Interviewer: How does a small protein hold on to a surface that mixes oily side chains, tyrosines and charged groups? Here that surface belongs to a DUF2383 domain-containing protein from Bacillales, and its partner is a 64-residue minibinder.

The target is: MDNHSVAKELNKFLKGIYMGIHAYEHFIEKLDDEGVRAEFQRMQQEHKHNAALIAERIQNLGAVPADDEGIAGSIQGYISSLFLPDSQDAIVDKTLTGEDYYAIQMSEENVRGDLDPESRRLVETVLDTDRKHVEYLNTLKGRV

The starting design is: SNAFSYFDIDELKEAKINIRKLIKSLKEEVENTDDEDESDVAEMQIRMQKHDLKTVLEELKEKQ

Predicted complex (target, then binder):
Amino acid sequence: MDNHSVAKELNKFLKGIYMGIHAYEHFIEKLDDEGVRAEFQRMQQEHKHNAALIAERIQNLGAVPADDEGIAGSIQGYISSLFLPDSQDAIVDKTLTGEDYYAIQMSEENVRGDLDPESRRLVETVLDTDRKHVEYLNTLKGRV
Amino acid sequence: SNAFSYFDIDELKEAKINIRKLIKSLKEEVENTDDEDESDVAEMQIRMQKHDLKTVLEELKEKQ
């Protein structure tokens, strides 16, 4: 894959990260438990950091990184925002869907084998963040 | 459990209708846009909405 094709794939990946950051914002606004809200804030900050790393990689490939997820990606513009959960249990379950299915599984399907080694390593590091988030979220579901 | 586990049957039926309408709108955007980046994001959102629709349909089957 040439640099333009890699940068295009990374920009699609980056837009997915922006969707997650914005979903976290809505969840944080609705969480009443101060400890859980603080953990969600930490997870959102980790996504913001990872977005910056992907954006820098895109620049180093000679392209311009996306700065938002676009109209189709906006959670507020789609029915998902109309069904955003209000309870902590529902928020945890929706966040798990976002981290496990939207971020991890869809990214593994979309960027398989087409990245240079440095970009692949960075994407894998980002996905490891999502895997840690899944572990934490599963502890909140009362898995005792 | 999943985010839709907390919906009753009426809420699930409403979600099903609204998710299907959204998927249709996103598919029309993919067909009508000449902006490849917006088309790629719309296709990604379609995949996300199809996953949610599957979850809603499974919950309806369990609760009906």

Designer: It has to cover the nonpolar parts while compensating any polar group it takes out of water. Every structure and binding effect here is computed by a model, not measured. Each mutant is compared with its parent, the best design so far.

Interviewer: Would leucine in place of the binder's Gln45 be a step backward?

Designer: No, a predicted step forward, and this mutant becomes the parent. The glutamine, in helix 2, hydrogen-bonds to the backbone of target Ala72, whereas leucine lies against target Met19 and Tyr78, which plausibly suit a nonpolar neighbour. The pose also shifts: binder Asp37 gains a salt bridge to target Lys15, while binder Ala15 and Val41 lose contacts.

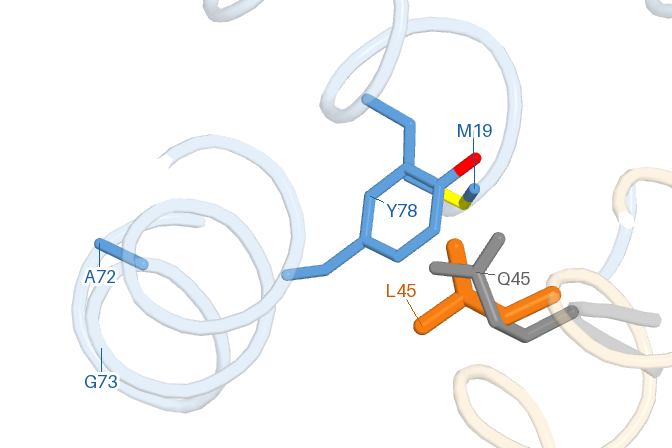
Leucine (orange) in place of Gln45 (gray), with target Met19, Ala72, Gly73 and Tyr78 in blue. Dashes in these pictures mark polar contacts in a single prediction; the text follows the consensus of the predictions, so the two can differ.

Interviewer: With glutamine in place of Leu22 and tyrosine in place of Gln49, would the binder lose grip?

Designer: No, its predicted grip tightens, and both are carried forward. Position 22, in helix 1, moves from target Tyr78 to Ser81. Position 49, in helix 2, stays against target Tyr78 but transfers its hydrogen bond from that residue to Ser81. The binder's N-terminal loop also gains packing on target Leu82 and Leu84. Neither substitution can be credited alone.

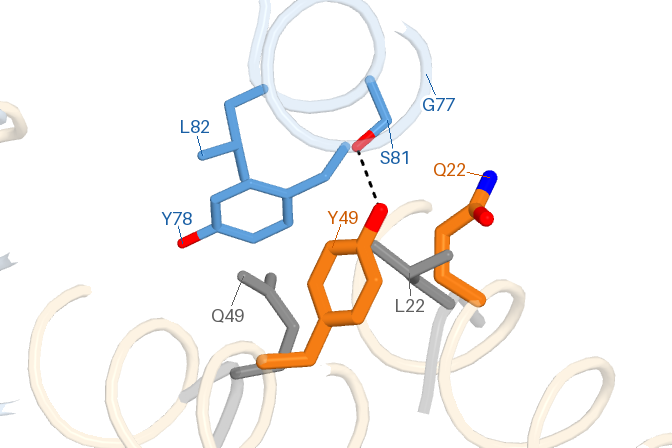
Tyrosine in place of Gln49 and glutamine in place of Leu22, with target Gly77, Tyr78, Ser81 and Leu82.

Interviewer: Would you expect leucine in place of Phe7 to loosen the hold?

Designer: No, the modelled hold is about the same, so the parent stays. This loop phenylalanine rests on target Leu84 and Pro85, which leucine only grazes, so close packing there seems dispensable.

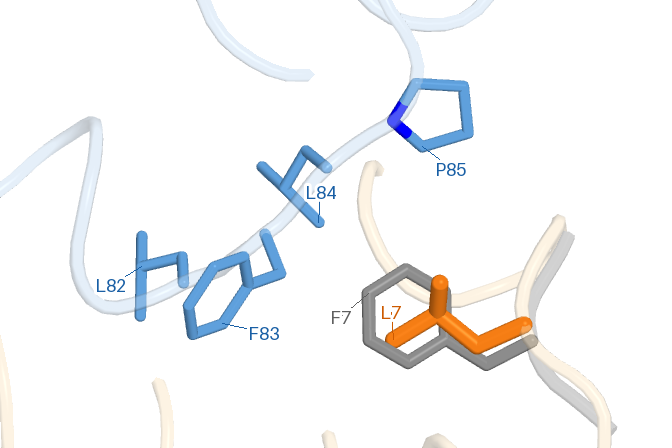
Leucine in place of Phe7, with target Leu82, Phe83, Leu84 and Pro85.

Interviewer: In which direction do lysine in place of Glu14, glutamate in place of Lys27 and isoleucine in place of Val41 push binding?

Designer: Nowhere, in the prediction, and none is kept. Positions 14 and 27, in helix 1, make no lasting target contact with either charge. In helix 2, isoleucine meets target Ile71 just as valine does.

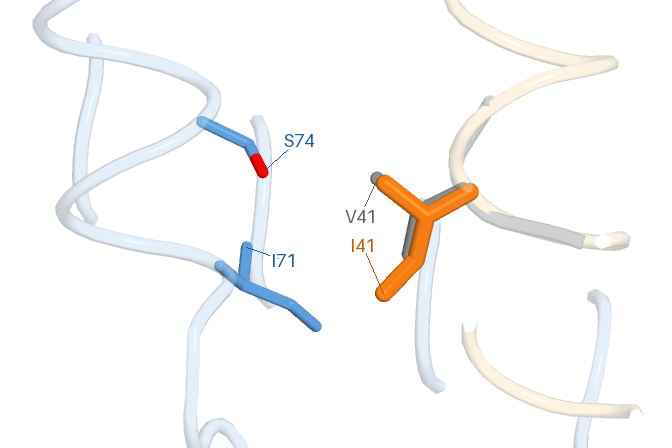
Isoleucine in place of Val41, with target Ile71 and Ser74.

Interviewer: What is the expected outcome of arginine in place of Glu36, leucine in place of Met48 and glutamate in place of Tyr49?

Designer: Predicted binding is greatly impaired, so the parent stays. All three lie in helix 2. Arginine turns a salt bridge with target Lys8 into a meeting of positive charges. Methionine nestles among target Met19, Tyr78, Tyr102 and Met106, but leucine meets Tyr101 instead. Glutamate still touches target Tyr78 but loses the hydrogen bond to Ser81, and the binder's loop lets go of packing at Ala3 and Phe4. Repulsion and poorer packing may both contribute, but their shares cannot be separated.

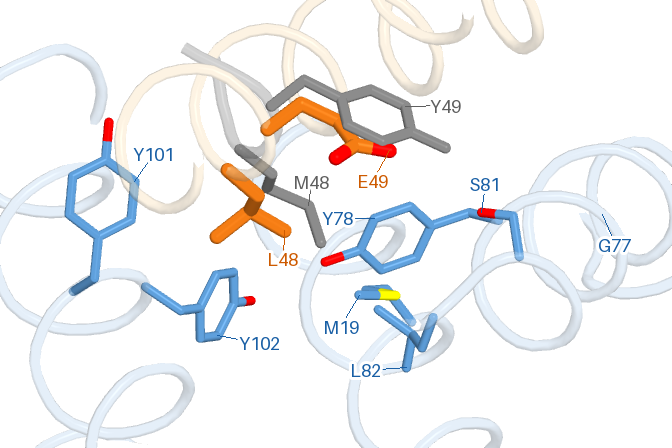
Leucine in place of Met48 and glutamate in place of Tyr49, with target residues including Met19, Tyr78, Ser81, Tyr101 and Tyr102.

Interviewer: How would serine in place of Asn18 change the interaction?

Designer: The model suggests it wouldn't, and the parent stays. Either helix 1 side chain hydrogen-bonds to the backbone of target Ser81. Serine adds contact with target Phe83, alongside gains and a loss elsewhere, without evident benefit.

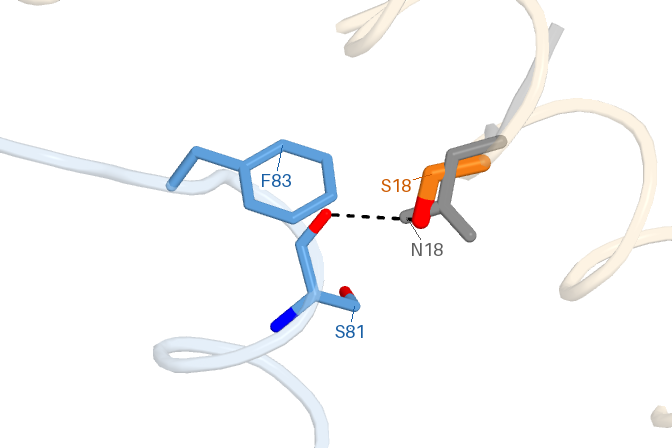
Serine in place of Asn18, with target Ser81 and Phe83.

Interviewer: Would lysine in place of Glu14, alone, be a step backward?

Designer: No, the prediction is more like standing still, so it is not kept. Neither side chain settles against the target, which probably explains why the charge reversal is tolerated.

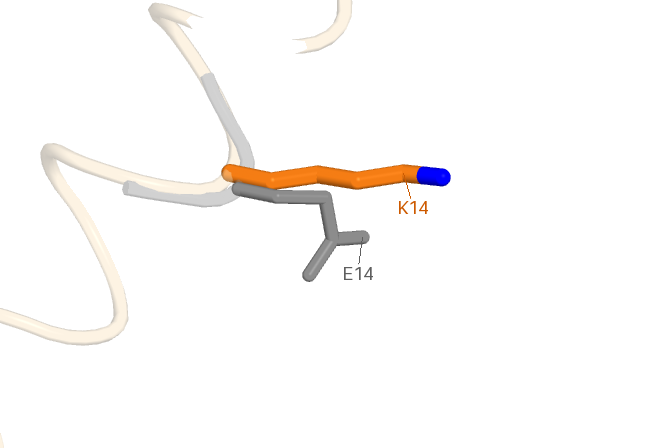
Lysine in place of Glu14, with no target residue near enough to draw.

Interviewer: With leucine in place of Tyr6, would the binder lose grip?

Designer: No, its computed grip stays about the same, and the parent stands. This loop tyrosine lies against target Asp89 and Ala90 and hydrogen-bonds to Asp93. Leucine gives all that up, a sign that a convincing-looking contact may contribute little.

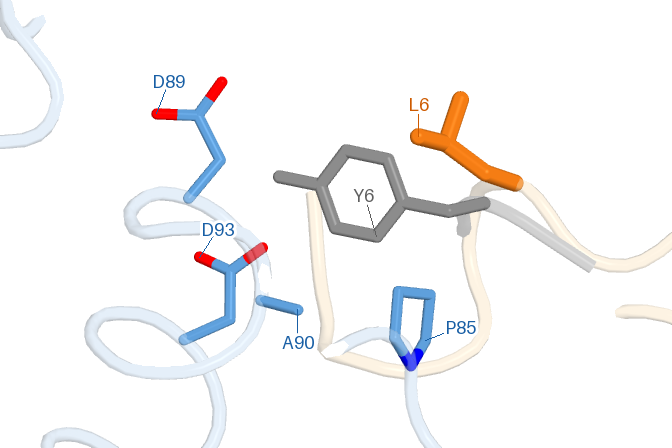
Leucine in place of Tyr6, with target Pro85, Asp89, Ala90 and Asp93.

Interviewer: Would you expect isoleucine in place of Met48 to loosen the hold?

Designer: No, the predicted hold is essentially unchanged, and methionine stays. Isoleucine loses target Met19 and Met106 and the backbone hydrogen bond to Tyr102, but still packs against Tyr78 and Tyr102. Nonpolar contact with those rings may be enough.

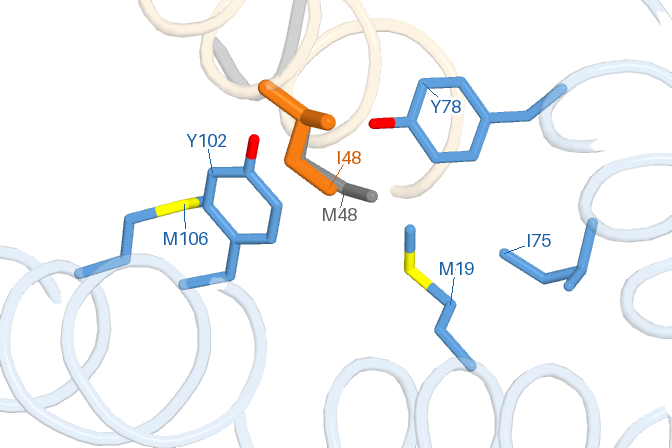
Isoleucine in place of Met48, with target Met19, Ile75, Tyr78, Tyr102 and Met106.

Interviewer: Which way do leucine in place of Phe7 and lysine in place of Glu14 together push binding?

Designer: Predicted binding stays put, as does the parent. Leucine keeps target Pro85 but loses Leu84, and the previously unengaged position 14 just brushes target Phe83. The pair is as neutral as each substitution alone.

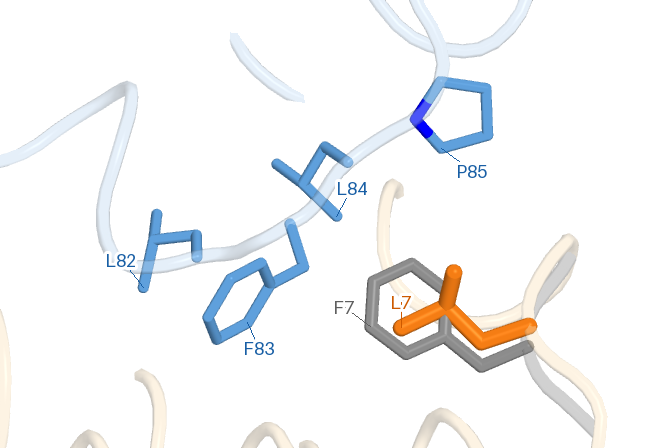
Leucine in place of Phe7, with target Leu82, Phe83, Leu84 and Pro85.

Interviewer: What is the expected outcome of lysine in place of Glu62?

Designer: Likely comparable to the parent, which stays. This position is near the end of helix 2, and neither side chain engages the target.

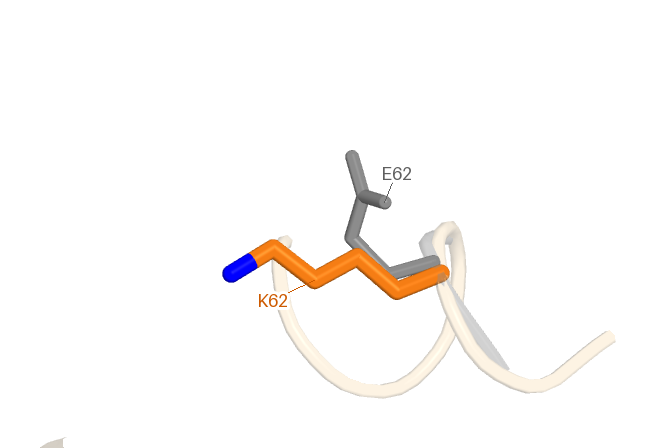
Lysine in place of Glu62, with no target residue near enough to draw.

Interviewer: How would glutamine in place of Asp52 change the interaction?

Designer: It is predicted to weaken it, so aspartate stays. From helix 2, the carboxylate hydrogen-bonds to target Tyr78 and Tyr102 and forms a salt bridge with Lys94. Glutamine, longer and uncharged, loses these bonds and only skims the tyrosines, while contacts along the binder's loop rearrange. The site appears to suit a short, negatively charged acceptor, though charge and length change together here.

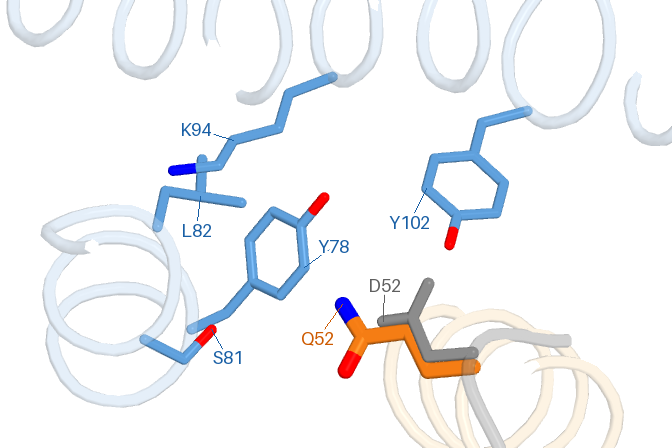
Glutamine in place of Asp52, with target Tyr78, Ser81, Leu82, Lys94 and Tyr102.

Interviewer: Would asparagine in place of Asp40 be a step backward?

Designer: No, predicted binding stands still, and the parent remains. Asparagine keeps this helix 2 position against target Lys12 but loses the salt bridge to Lys15. That bridge may be expendable because binder Asp37 can pair with the same lysine.

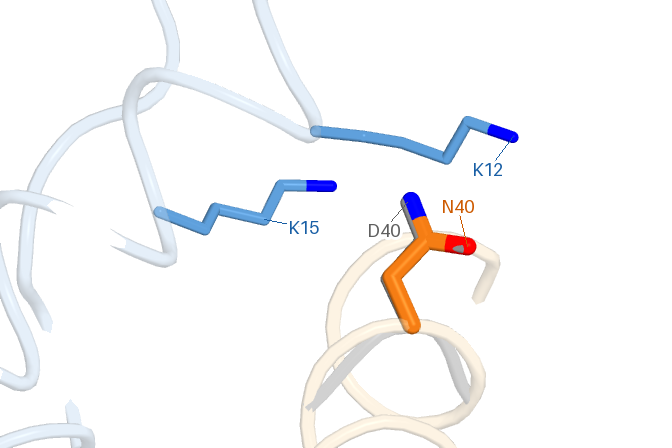
Asparagine in place of Asp40, with target Lys12 and Lys15.

Interviewer: With isoleucine in place of Phe4, phenylalanine in place of Ile19 and arginine in place of Asp40, would the binder lose grip?

Designer: Yes, its predicted grip loosens greatly, and none is kept. In the parent, the loop's Phe4 covers target Leu82 and Leu84, helix 1's Ile19 also meets that Leu82, and Asp40 sits by target Lys12 and Lys15. The mutant cannot be placed reliably, so its contacts are unknown. Arginine might repel the lysines, or the reshaped nonpolar side chains might fit poorly, but both ideas are conjecture.

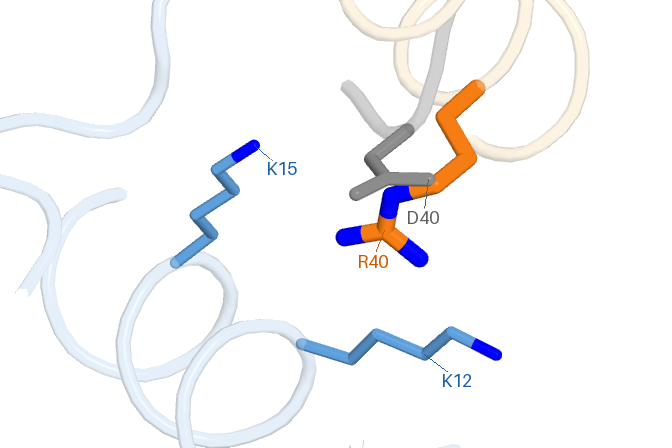
Arginine in place of Asp40, with target Lys12 and Lys15.

Interviewer: Would you expect arginine in place of Tyr6, isoleucine in place of Asn18 and glutamine in place of Arg47 to loosen the hold?

Designer: No, the modelled hold is much the same, and the parent stays. The new arginine keeps the packing on target Asp89 and Ala90 and forms a salt bridge with Asp93. Isoleucine trades a hydrogen bond for packing on target Ser81 and Phe83. In helix 2, glutamine gives up Arg47's contact with target Met106, salt bridge to Glu109 and hydrogen bond to Asn110. Gains may offset losses, or each may matter little.

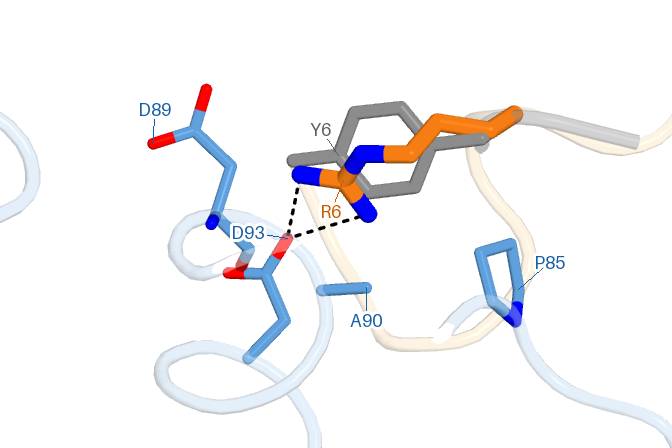
Arginine in place of Tyr6, with target Pro85, Asp89, Ala90 and Asp93.

Interviewer: In which direction does leucine in place of Tyr49 push binding?

Designer: Neither way, by prediction, so tyrosine stays. Leucine still lies against target Tyr78 but cannot hydrogen-bond to Ser81, suggesting that neither the hydroxyl nor the aromatic ring is essential here.

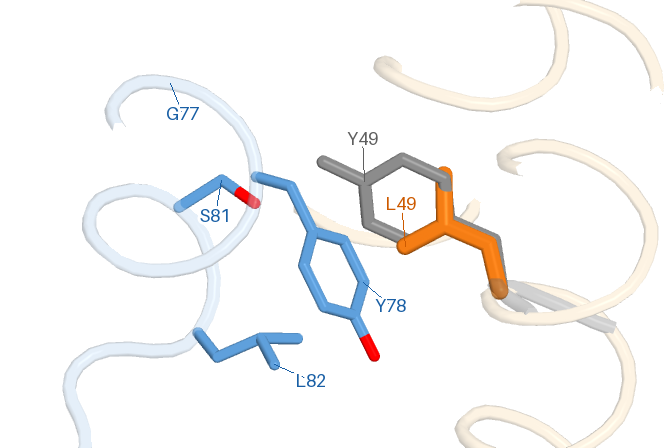
Leucine in place of Tyr49, with target Gly77, Tyr78, Ser81 and Leu82.

Interviewer: What is the expected outcome of asparagine in place of Tyr6, lysine in place of Glu14 and serine in place of Asn18?

Designer: Predicted binding improves on the parent, and all three are kept. Asparagine abandons the tyrosine's contacts with target Asp89, Ala90 and Asp93. Lysine and serine both now rest on target Phe83, and serine preserves the hydrogen bond to the Ser81 backbone. Binder Ser1 also gains a hydrogen bond to target Lys141, and binder Asp52 meets target Leu82. The lysine and serine are each neutral alone, so they may cooperate around Phe83, but the asparagine is never isolated and could also contribute.

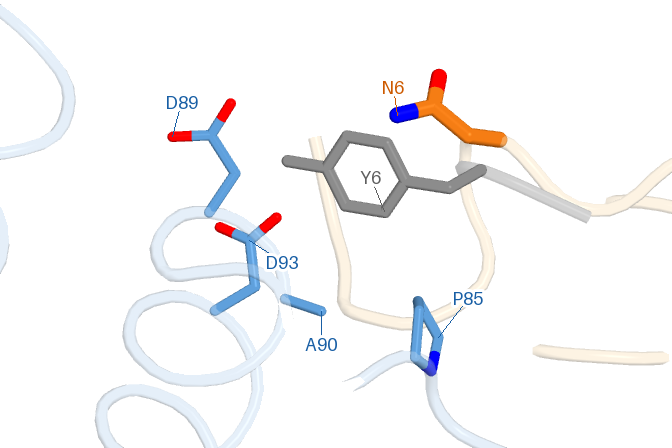
Asparagine in place of Tyr6, with target Pro85, Asp89, Ala90 and Asp93.

Interviewer: Which design is best overall?

Designer: That mutant, with a confidently modelled interface and far better predicted binding than the start. It carries Asn6, Lys14, Ser18, Gln22, Leu45 and Tyr49.

Its sequence is: SNAFSNFDIDELKKAKISIRKQIKSLKEEVENTDDEDESDVAEMLIRMYKHDLKTVLEELKEKQ

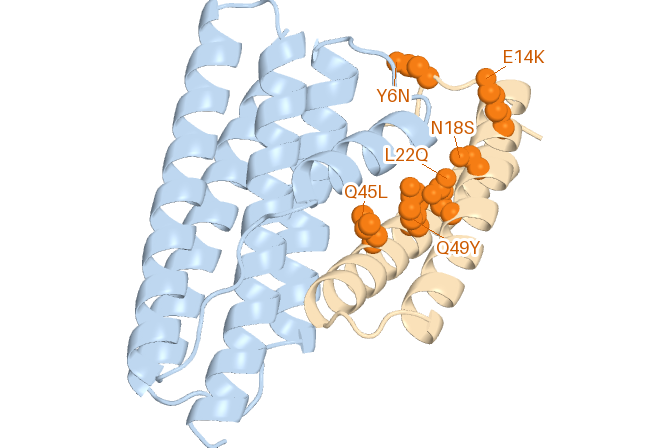
The final complex, with the target pale blue, the binder pale orange and side chains that differ from the start as orange spheres.

Interviewer: What does this target want from a binder?

Designer: The predictions favor a nonpolar face on helix 2, with binder Met44, Leu45, Met48 and Tyr49 covering target Met19, Tyr78, Tyr102 and Met106. Leucine is preferred to glutamine at 45, while isoleucine at 48 or leucine at 49 is tolerated. Beside that patch, they favor aspartate at 52, linking target Tyr78, Tyr102 and Lys94.

Helix 1 and the loop cover target Ser81 through Pro85. There, Gln22 is favored together with Tyr49, and Lys14 and Ser18 together with Asn6. Binder positions 6 and 7 are forgiving, and reversing charges away from the interface brings no predicted gain.

The clearest thing to avoid is glutamine at 52. More tentatively, keep binder positions 36 and 40 acidic, with asparagine acceptable at 40. They face target Lys8, Lys12 and Lys15, and both mutants that put arginine there have far worse predicted binding, although each carries other substitutions too.